A nanobody against a zinc-ribbon domain-containing protein from Micrococcaceae

The surface covered by this nanobody was made of two helices, a short stretch of strand and the adjoining loops, with hydrophobic side chains lying among lysines and acids. It belonged to a zinc-ribbon domain-containing protein from Micrococcaceae, or possibly to one domain of that protein.

The target sequence: MAWQDPGLAAEWSPSNPLSAWDVRPHAATPFLPQWICATNPSHVWDSPLSARSNGAECPDCREAGKSKVELAHFAAAKEIFKGARSGANLRSKQFSTRKNWTADIYAKVDGKELVIEYDGAYWHSAPAKIITDERKTLDLLAAGFLVIRLREDGLPRLPIHHQHYREIRVYSSAPRPKTAMEAIAGWLNQL

The starting nanobody: QVQLQESGGGLVQAGGSLRLSCAASGRTDSTKIMGWFRQAPGKEREFVAAILLSSGLTKYVDSVKGRFTISRDNSKNTVYLEMNSLKPEDTAVYYCGAMNRKYLYDITEDDVAYWGQGTQVTVSS

Computed backbone of the complex, before any changes:
Amino acid sequence: MAWQDPGLAAEWSPSNPLSAWDVRPHAATPFLPQWICATNPSHVWDSPLSARSNGAECPDCREAGKSKVELAHFAAAKEIFKGARSGANLRSKQFSTRKNWTADIYAKVDGKELVIEYDGAYWHSAPAKIITDERKTLDLLAAGFLVIRLREDGLPRLPIHHQHYREIRVYSSAPRPKTAMEAIAGWLNQL
Amino acid sequence: QVQLQESGGGLVQAGGSLRLSCAASGRTDSTKIMGWFRQAPGKEREFVAAILLSSGLTKYVDSVKGRFTISRDNSKNTVYLEMNSLKPEDTAVYYCGAMNRKYLYDITEDDVAYWGQGTQVTVSS
């Protein structure tokens, strides 16, 4: 697991009976693995390896990580993109990194699939998360999704050059969720 | 509070051309998009073309791409639909619509705030 999914291996607890080197991604294990959140080491939980490999994330981050700002962006997306969904589980044969990815915001627009990701600076600055964010974005683009990343100030740009990819800078201290969604809609008008 | 007057419909042979006009009057300051829908007998009204009045960006249904051109003259509050290479399947009542939204994707008749009365286009074989 460790070289195939270094971000996942980084959260593998040393108190598990086997090391991250002794397990395969997606494998069933004869024990329930313990995980330590790489972003906040006080977050400790149990989850099957298969669930983690399929995209299950730290539950304490997920509950706390539905920040007021992220919820405001989803509410603004629903006003503009009919049928927008939060936390959509996406599958495609074109994904090369994982079988599934979870989208913060998903909508179908003119028959095209749109993914909008909110990247908080605290959660997305870790090197392993940056690698995962890049791989997720490339998988989605290869599968034909349109991808927007709303990146908080201070985050570096991902090294991705694709006509269906765009980054929009956002600020958690001065959030403009309607403005961000209008900018996305304006970009879609030009495709 | 917006009135739409369509003109330019009629009978034409297949392969022919027609130019529809839609003049808007009244309180047009909230209108961001104008467009055309059509309804063939026994079918639901379908989107044909739209133009974003501020920029001139356009959107078409796939079946008319390359044959129809929507344009605007903001000084006259008028939009036009130039229909070329007409086919019998283009036979319908064509309606002008004014929309307050500024986004060209997923336009449906529910987005239309004001409708014209419609103009008949008949394409004979």

All the structures and binding outcomes were computed, and none came from an assay. Numbering runs sequentially along each chain and follows no antibody scheme.

At the outset, the binder's CDR3 lay across target Ile80, Phe81, Val109 and Ala185, while its Lys59 and Asp111 formed salt bridges with target Asp110 and Lys82. A script chose the mutations, and each mutant was built from and compared with the best design so far, the reference.

Mutant 1. With Tyr103Arg and Tyr105Asn, both in CDR3, predicted affinity came out far behind the reference. Tyr103 had rested on target Ile80, Glu182 and Ala185. Tyr105 had hydrogen-bonded to the backbone of target Ile80 and lain against Phe81, Val109, Ala185 and Leu188. No reliable pose emerged, plausibly because polar side chains made poor cover for this largely hydrophobic patch.

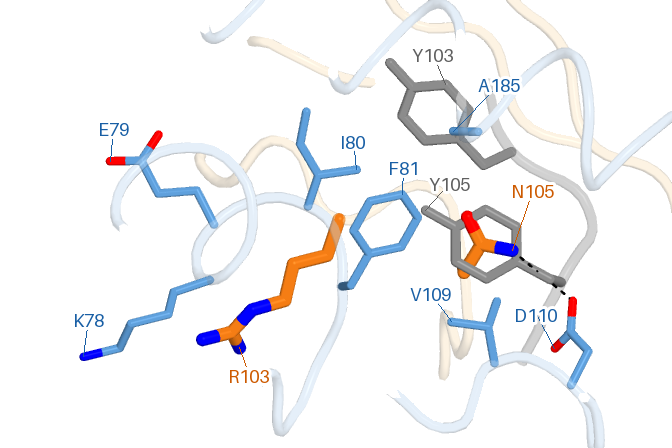
Tyr103Arg and Tyr105Asn near target Ile80, Phe81 and Val109, with old side chains gray, new ones orange and target residues blue. Dashes in these pictures mark polar contacts in a single prediction; the text follows the consensus of the predictions, so the two can differ.

Mutant 2. Leu57Thr in CDR2 and Lys102His in CDR3 left the predicted hold on the target much looser. Both original residues had met target Asn189, Leu57 by packing and Lys102 through a backbone hydrogen bond. The mutant could not be placed with confidence, so what either shorter side chain did there remained unclear.

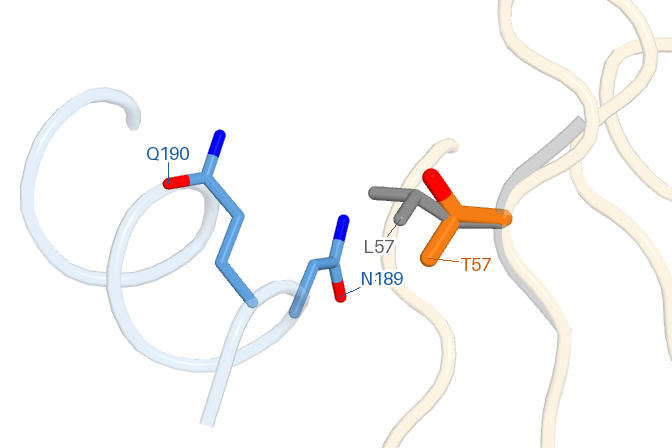
Leu57Thr, laid onto the reference pose, beside target Asn189 and Gln190.

Mutant 3. Engineered into the reference, Leu52Val in CDR2 and Leu104Val in CDR3 greatly loosened predicted binding. Leu52 had only grazed target Asn189, and Leu104 had made a backbone hydrogen bond to it. Valine could in principle keep such a bond, so these contacts did not explain why the pose became uncertain.

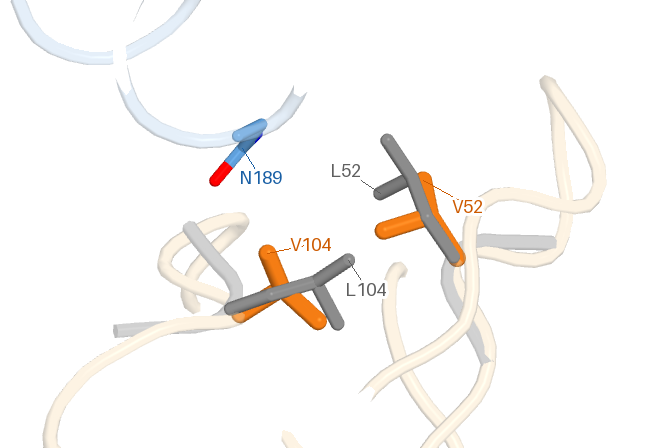
Leu52Val and Leu104Val, laid onto the reference pose, near target Asn189.

Mutant 4. For Tyr103Trp with Tyr105Phe, the prediction was an improvement. Trp103 kept the packing on target Ile80 but let go of Glu182 and Ala185. Phe105, lacking the hydroxyl, traded the hydrogen bond to target Ile80 for packing against it, and still lay on Phe81, Val109, Ala185 and Leu188. A nonpolar ring probably suited that patch, though neither mutation could be credited alone. Both entered the reference.

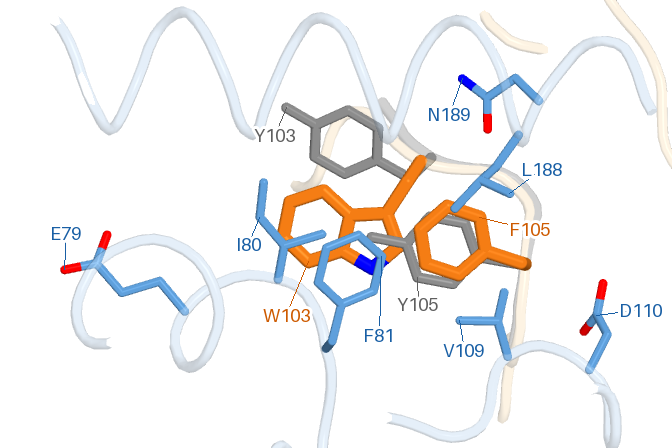
Tyr103Trp and Tyr105Phe among target Ile80, Phe81, Val109 and Leu188.

Mutant 5. The computed affinity of Trp103Phe with Phe105His fell well behind the reference. Trp103 had covered target Ile80, and Phe105 had occupied the hydrophobic patch beside it. Both replacements were aromatic, yet no dependable pose was found. Perhaps the first ring was too small, or the second too polar.

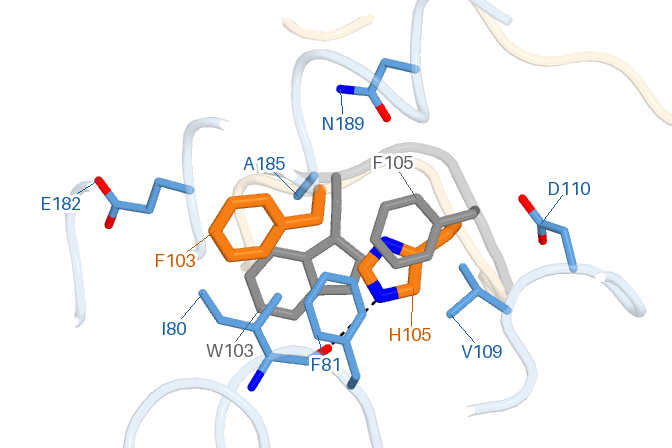
Trp103Phe and Phe105His near target Ile80, Phe81, Val109 and Ala185.

Mutant 6. Leu57Ile and Leu104Arg left the modelled grip far weaker. In the reference, Leu57 packed against target Asn189 and Gln190, while Leu104 both packed on Asn189 and bonded to it through the backbone. The mutant had no trustworthy pose. Altered branching at 57 or a long, charged side chain at 104 may have disturbed that shared edge.

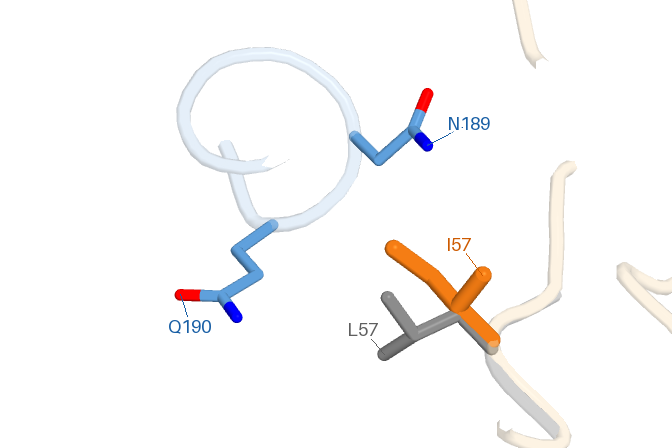
Leu57Ile, laid onto the reference pose, beside target Asn189 and Gln190.

Mutant 7. Introducing Lys102Asn and Phe105Met sharply weakened predicted binding. Lys102 by now formed a salt bridge with target Glu182, besides its backbone bond to Asn189, and Phe105 lay on the hydrophobic patch. The resulting pose was unreliable. Asparagine removed the charge, and flexible methionine may have been a poor substitute for a flat ring.

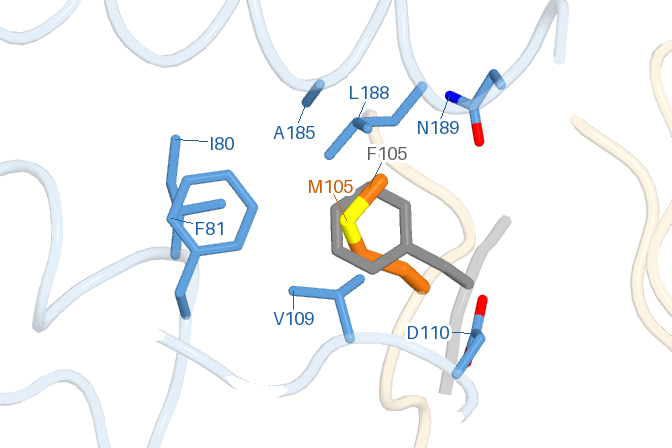
Phe105Met among target Ile80, Phe81, Val109, Ala185 and Leu188.

Mutant 8. Thr31Ile in CDR1 with Leu104Ile amounted to a predicted improvement. Position 31 made no lasting target contact before or after, and Ile104 gave up target Asn189 to merely brush Ile80. The binder shifted, so that in CDR2 Ser54 hydrogen-bonded to target Glu182, Leu57 reached Ala185, and Thr58 made a backbone bond to Asn189. Lys102 lost its own bond to that asparagine, and Phe105 and Asp106 left target Ile80 and Val109, respectively. The gain seemed to come from this reseating, and both mutations were kept.

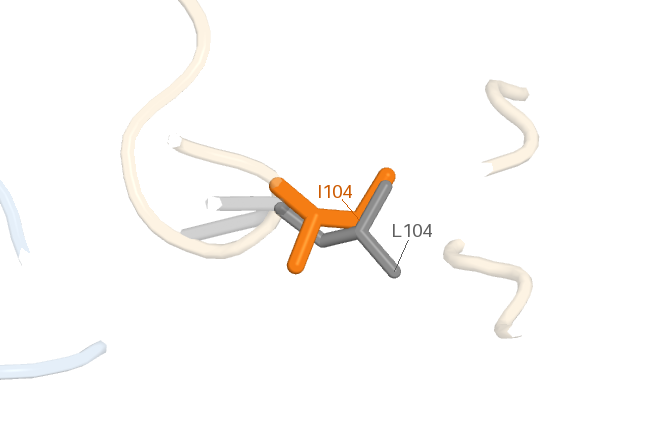
Leu104Ile, with the old binder laid onto the new pose and no target residue close enough to draw.

Mutant 9. With Ser54Lys and Asp106Glu, the latter in CDR3, expected affinity trailed the reference by a wide margin. Lys54 lost the serine's hydrogen bond to target Glu182 and found no stable partner. Asp106 had packed on target Lys82, whereas Glu106 packed on Val109 and Asp110 and hydrogen-bonded to the latter, still close to its like charge. The pose moved, restoring CDR3 bonds to target Asn189 but breaking that of Thr58. The CDR3 gains apparently could not make up for the CDR2 losses.

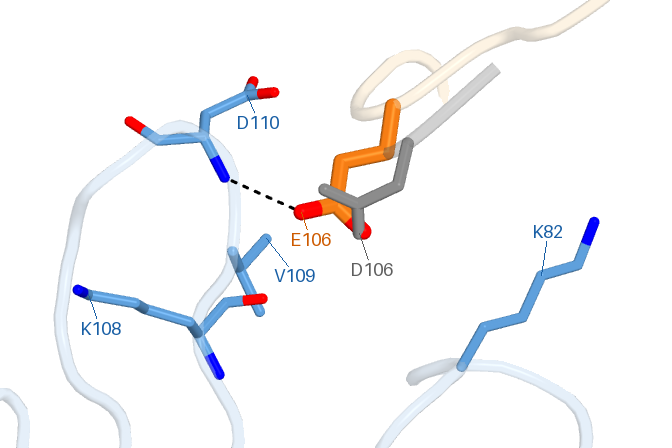
Asp106Glu near target Lys82, Val109 and Asp110.

Mutant 10. Phe105Tyr and Asp106Val left the predicted hold much looser. Phe105 had been enclosed by target Phe81, Val109, Asp110, Ala185, Leu188 and Asn189, and Asp106 had sat on Lys82, near Asp110. No convincing pose remained, so removing the like charge brought no evident benefit. Tyrosine had been accommodated in the starting design, but may have fitted the shifted pose less well.

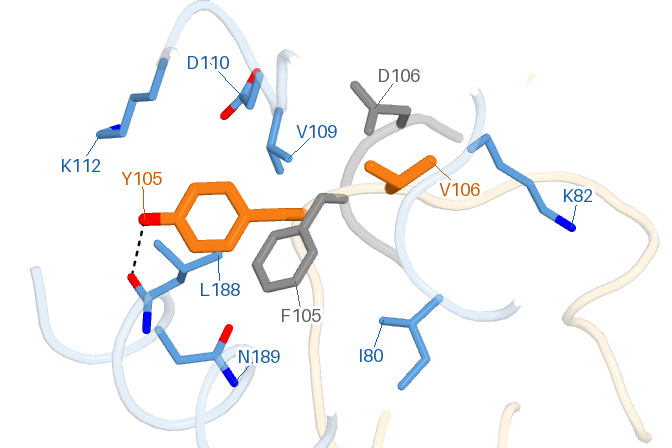
Phe105Tyr and Asp106Val near target Lys82, Val109, Asp110 and Leu188.

Mutant 11. Built into the reference, Ser54Leu and Trp103Tyr greatly loosened computed binding. Leucine could not hydrogen-bond to target Glu182 and made no persistent contact. Trp103 had bonded to the backbone of target Lys78 and packed on Ile80 and Lys82, whereas Tyr103 only packed on Ile80 and Ala185. The binder moved, and Leu57 and Thr58 lost target Asn189 while Ile104 gained it. Removing both polar anchors probably unseated the pose.

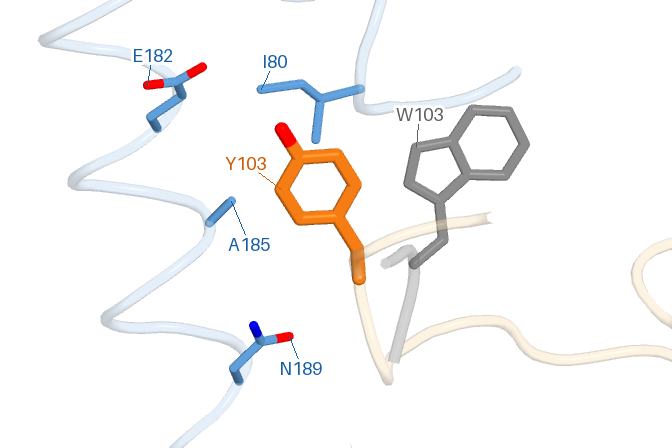
Trp103Tyr, with the old binder laid onto the new pose, near target Ile80, Glu182 and Ala185.

Mutant 12. For Leu57Tyr with Asp106Arg, the prediction was a large setback. Leu57 had fitted against target Ala185 and Asn189, and Asp106 against Lys82. The mutant could not be positioned reliably. Arginine might have paired with target Asp110, but it also brought positive charge toward Lys82, and tyrosine may have been too bulky against the helix.

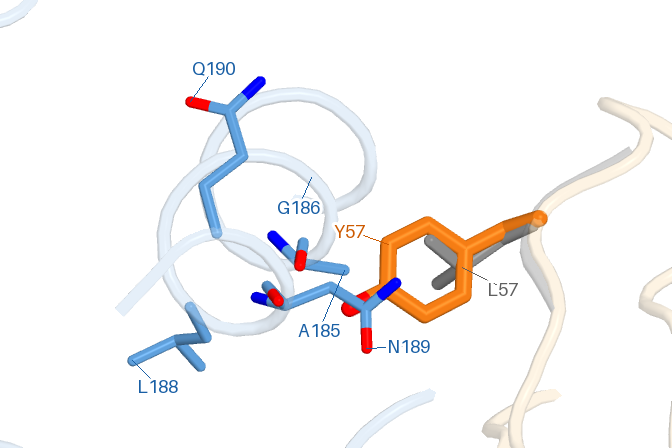
Leu57Tyr, laid onto the reference pose, beside target Ala185, Gly186 and Asn189.

Mutant 13. The modelled affinity of Ser54Arg with Asp106Trp came out far behind the reference. Two small polar residues, one bonded to target Glu182 and the other resting on Lys82, had become very large ones, and no credible pose resulted. Crowding was a possible cause, as was placing arginine near target Lys178.

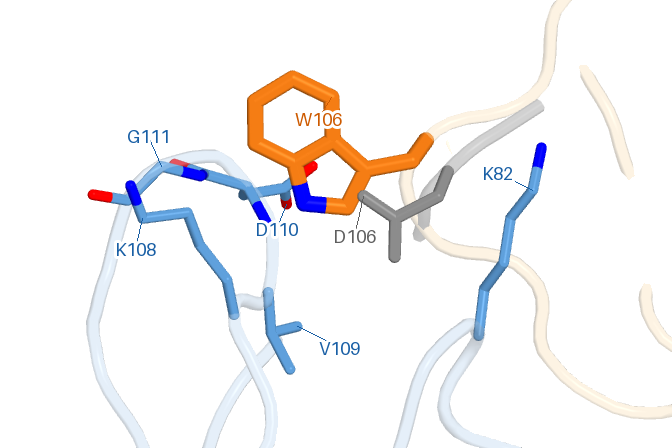
Asp106Trp, laid onto the reference pose, near target Lys82, Val109 and Asp110.

Mutant 14. Lys59Gly in CDR2 and Phe105Ser left the expected grip far looser. Glycine removed the side chain that formed the salt bridge to target Asp110, and serine removed the ring lying on Phe81, Val109 and Leu188. The pose became uncertain, and either loss could have been responsible.

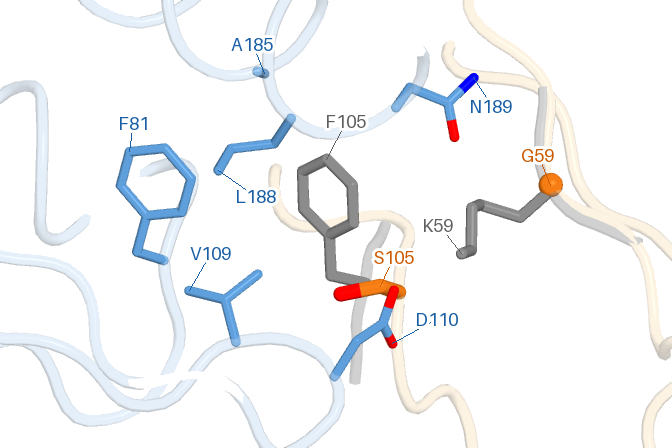
Lys59Gly and Phe105Ser, laid onto the reference pose, near target Phe81, Val109, Asp110 and Leu188.

Mutant 15. Installing Ser54Gly and Phe105Trp weakened predicted binding substantially. Gly54 lost the bond to target Glu182. Trp105 stayed on the hydrophobic patch, gaining target Ile80 but losing Asp110 and Leu188. As the binder shifted, Thr58 and Trp103 lost their hydrogen bonds to target Asn189 and Lys78. The larger ring may have displaced it, or the missing serine may have released CDR2.

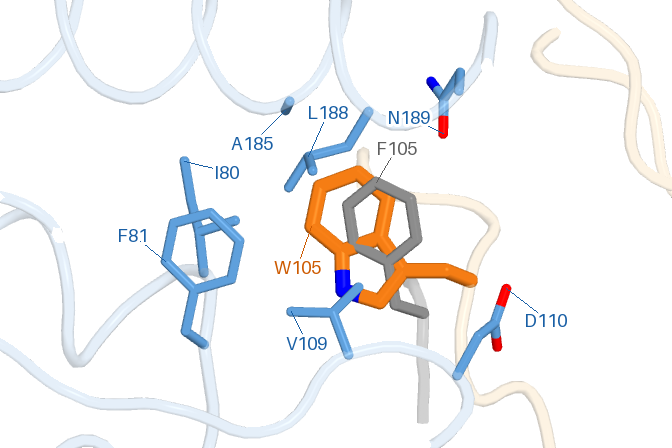
Phe105Trp among target Ile80, Phe81, Val109, Ala185 and Leu188.

Mutant 16. Ser54Asp with Lys102Ser was computed to be an improvement. Asp54 exchanged the hydrogen bond to target Glu182 for a salt bridge with Lys178, although it remained near the glutamate's like charge. Lys102 had packed on target Ile80 and paired with Glu182, whereas Ser102 only skimmed Glu79 and Ile80. Leu57 lost its packing, and Asp106 moved from target Lys82 to Val109. The new salt bridge plausibly outweighed the losses, though it was never tested alone. Both mutations were carried forward.

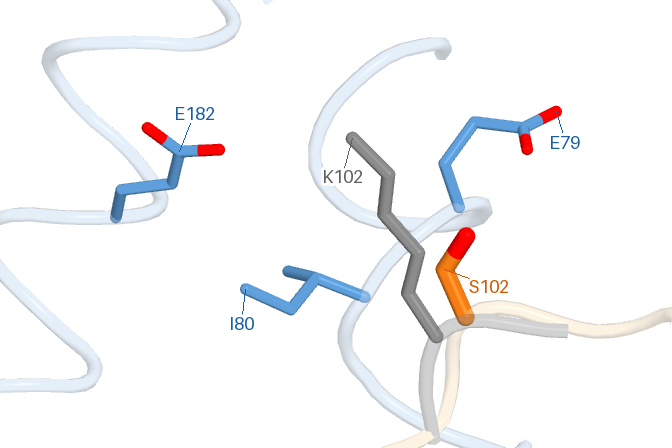
Lys102Ser near target Glu79, Ile80 and Glu182.

Mutant 17. With Ile104Trp and Asp106Tyr, predicted affinity fell far behind the reference. Ile104 had scarcely touched target Ile80, while Trp104 hydrogen-bonded to Asn189. Tyr106 abandoned the aspartate's contacts with target Val109 and the Asp110 backbone, packing instead on Phe81, Lys82 and Lys108 and bonding to the Lys108 backbone. CDR2 gained packing too, but Lys59 lost its salt bridge to target Asp110, and Phe105 lost Asn189. Those losses may have mattered more than the added contacts.

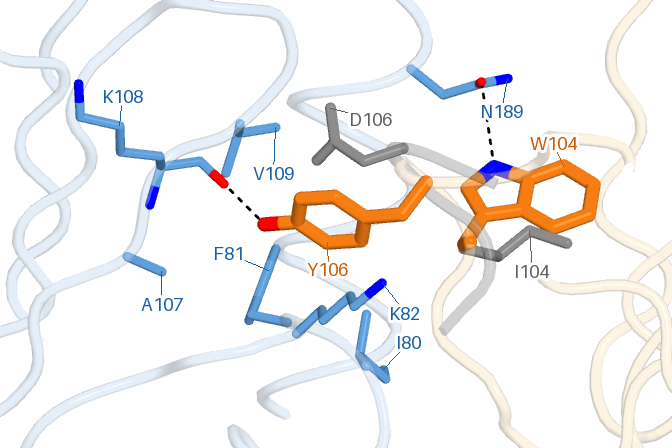
Ile104Trp and Asp106Tyr near target Phe81, Lys82, Lys108 and Asn189.

Mutant 18. Lys59Arg and Phe105Tyr left the modelled hold much weaker. Arg59 preserved the salt bridge with target Asp110. Tyr105 kept target Phe81, Val109 and Ala185 and bonded to the Ala185 backbone, but lost Asp110, Leu188 and Asn189. Leu57 regained target Ala185. The hydroxyl may have kept the ring from seating fully, although a cost from arginine could not be excluded.

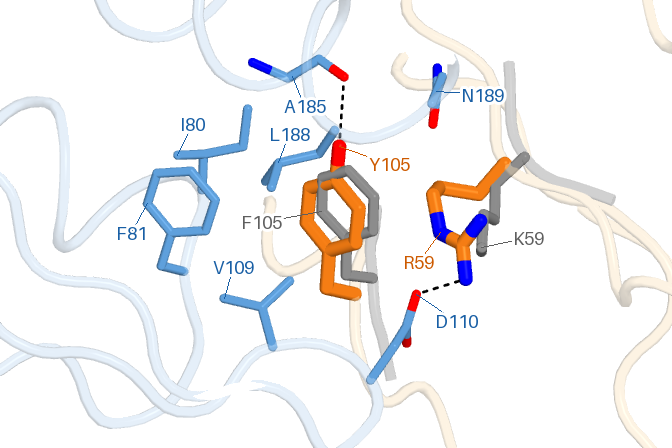
Lys59Arg and Phe105Tyr near target Phe81, Val109, Asp110 and Ala185.

The best design overall was mutant 16, carrying Thr31Ile, Ser54Asp, Lys102Ser, Tyr103Trp, Leu104Ile and Tyr105Phe. It was predicted to bind far better than the starting nanobody, and its interface was modelled with confidence.

The final sequence: QVQLQESGGGLVQAGGSLRLSCAASGRTDSIKIMGWFRQAPGKEREFVAAILLDSGLTKYVDSVKGRFTISRDNSKNTVYLEMNSLKPEDTAVYYCGAMNRSWIFDITEDDVAYWGQGTQVTVSS

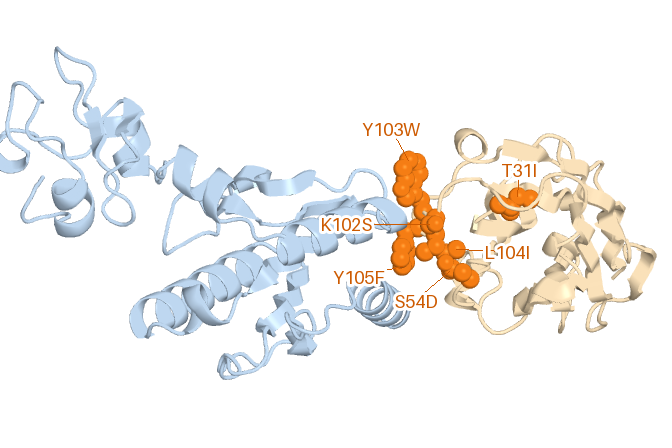
The whole final complex, with the target pale blue, the binder pale orange and side chains that differ from the start as orange spheres.

What, then, did this target want? Since mutations always came in pairs, the preferences at single positions were inferences. The predictions favored two aromatic residues in the binder's CDR3: phenylalanine at 105, on the patch formed by target Phe81, Val109, Ala185 and Leu188, and tryptophan at 103, lying on target Ile80 and Lys82 and bonding to the Lys78 backbone.

Around them, the predictions favored complementary charges, with binder Asp54, Lys59 and Asp111 meeting target Lys178, Asp110 and Lys82, respectively. Binder Thr58 held target Asn189 through a backbone bond, and Asp106 bonded to the backbone of target Asp110 despite their like charges. Isoleucine at 104 and serine at 102 accompanied predicted gains while hardly touching the target.

The predictions argued against replacing the binder's Phe105 with anything smaller, more polar or larger, against basic, nonpolar or absent side chains at 54, and against replacing Asp106, especially with a bulky residue. New contacts did not pay when they came at the expense of the CDR2 anchors or the seating of Phe105.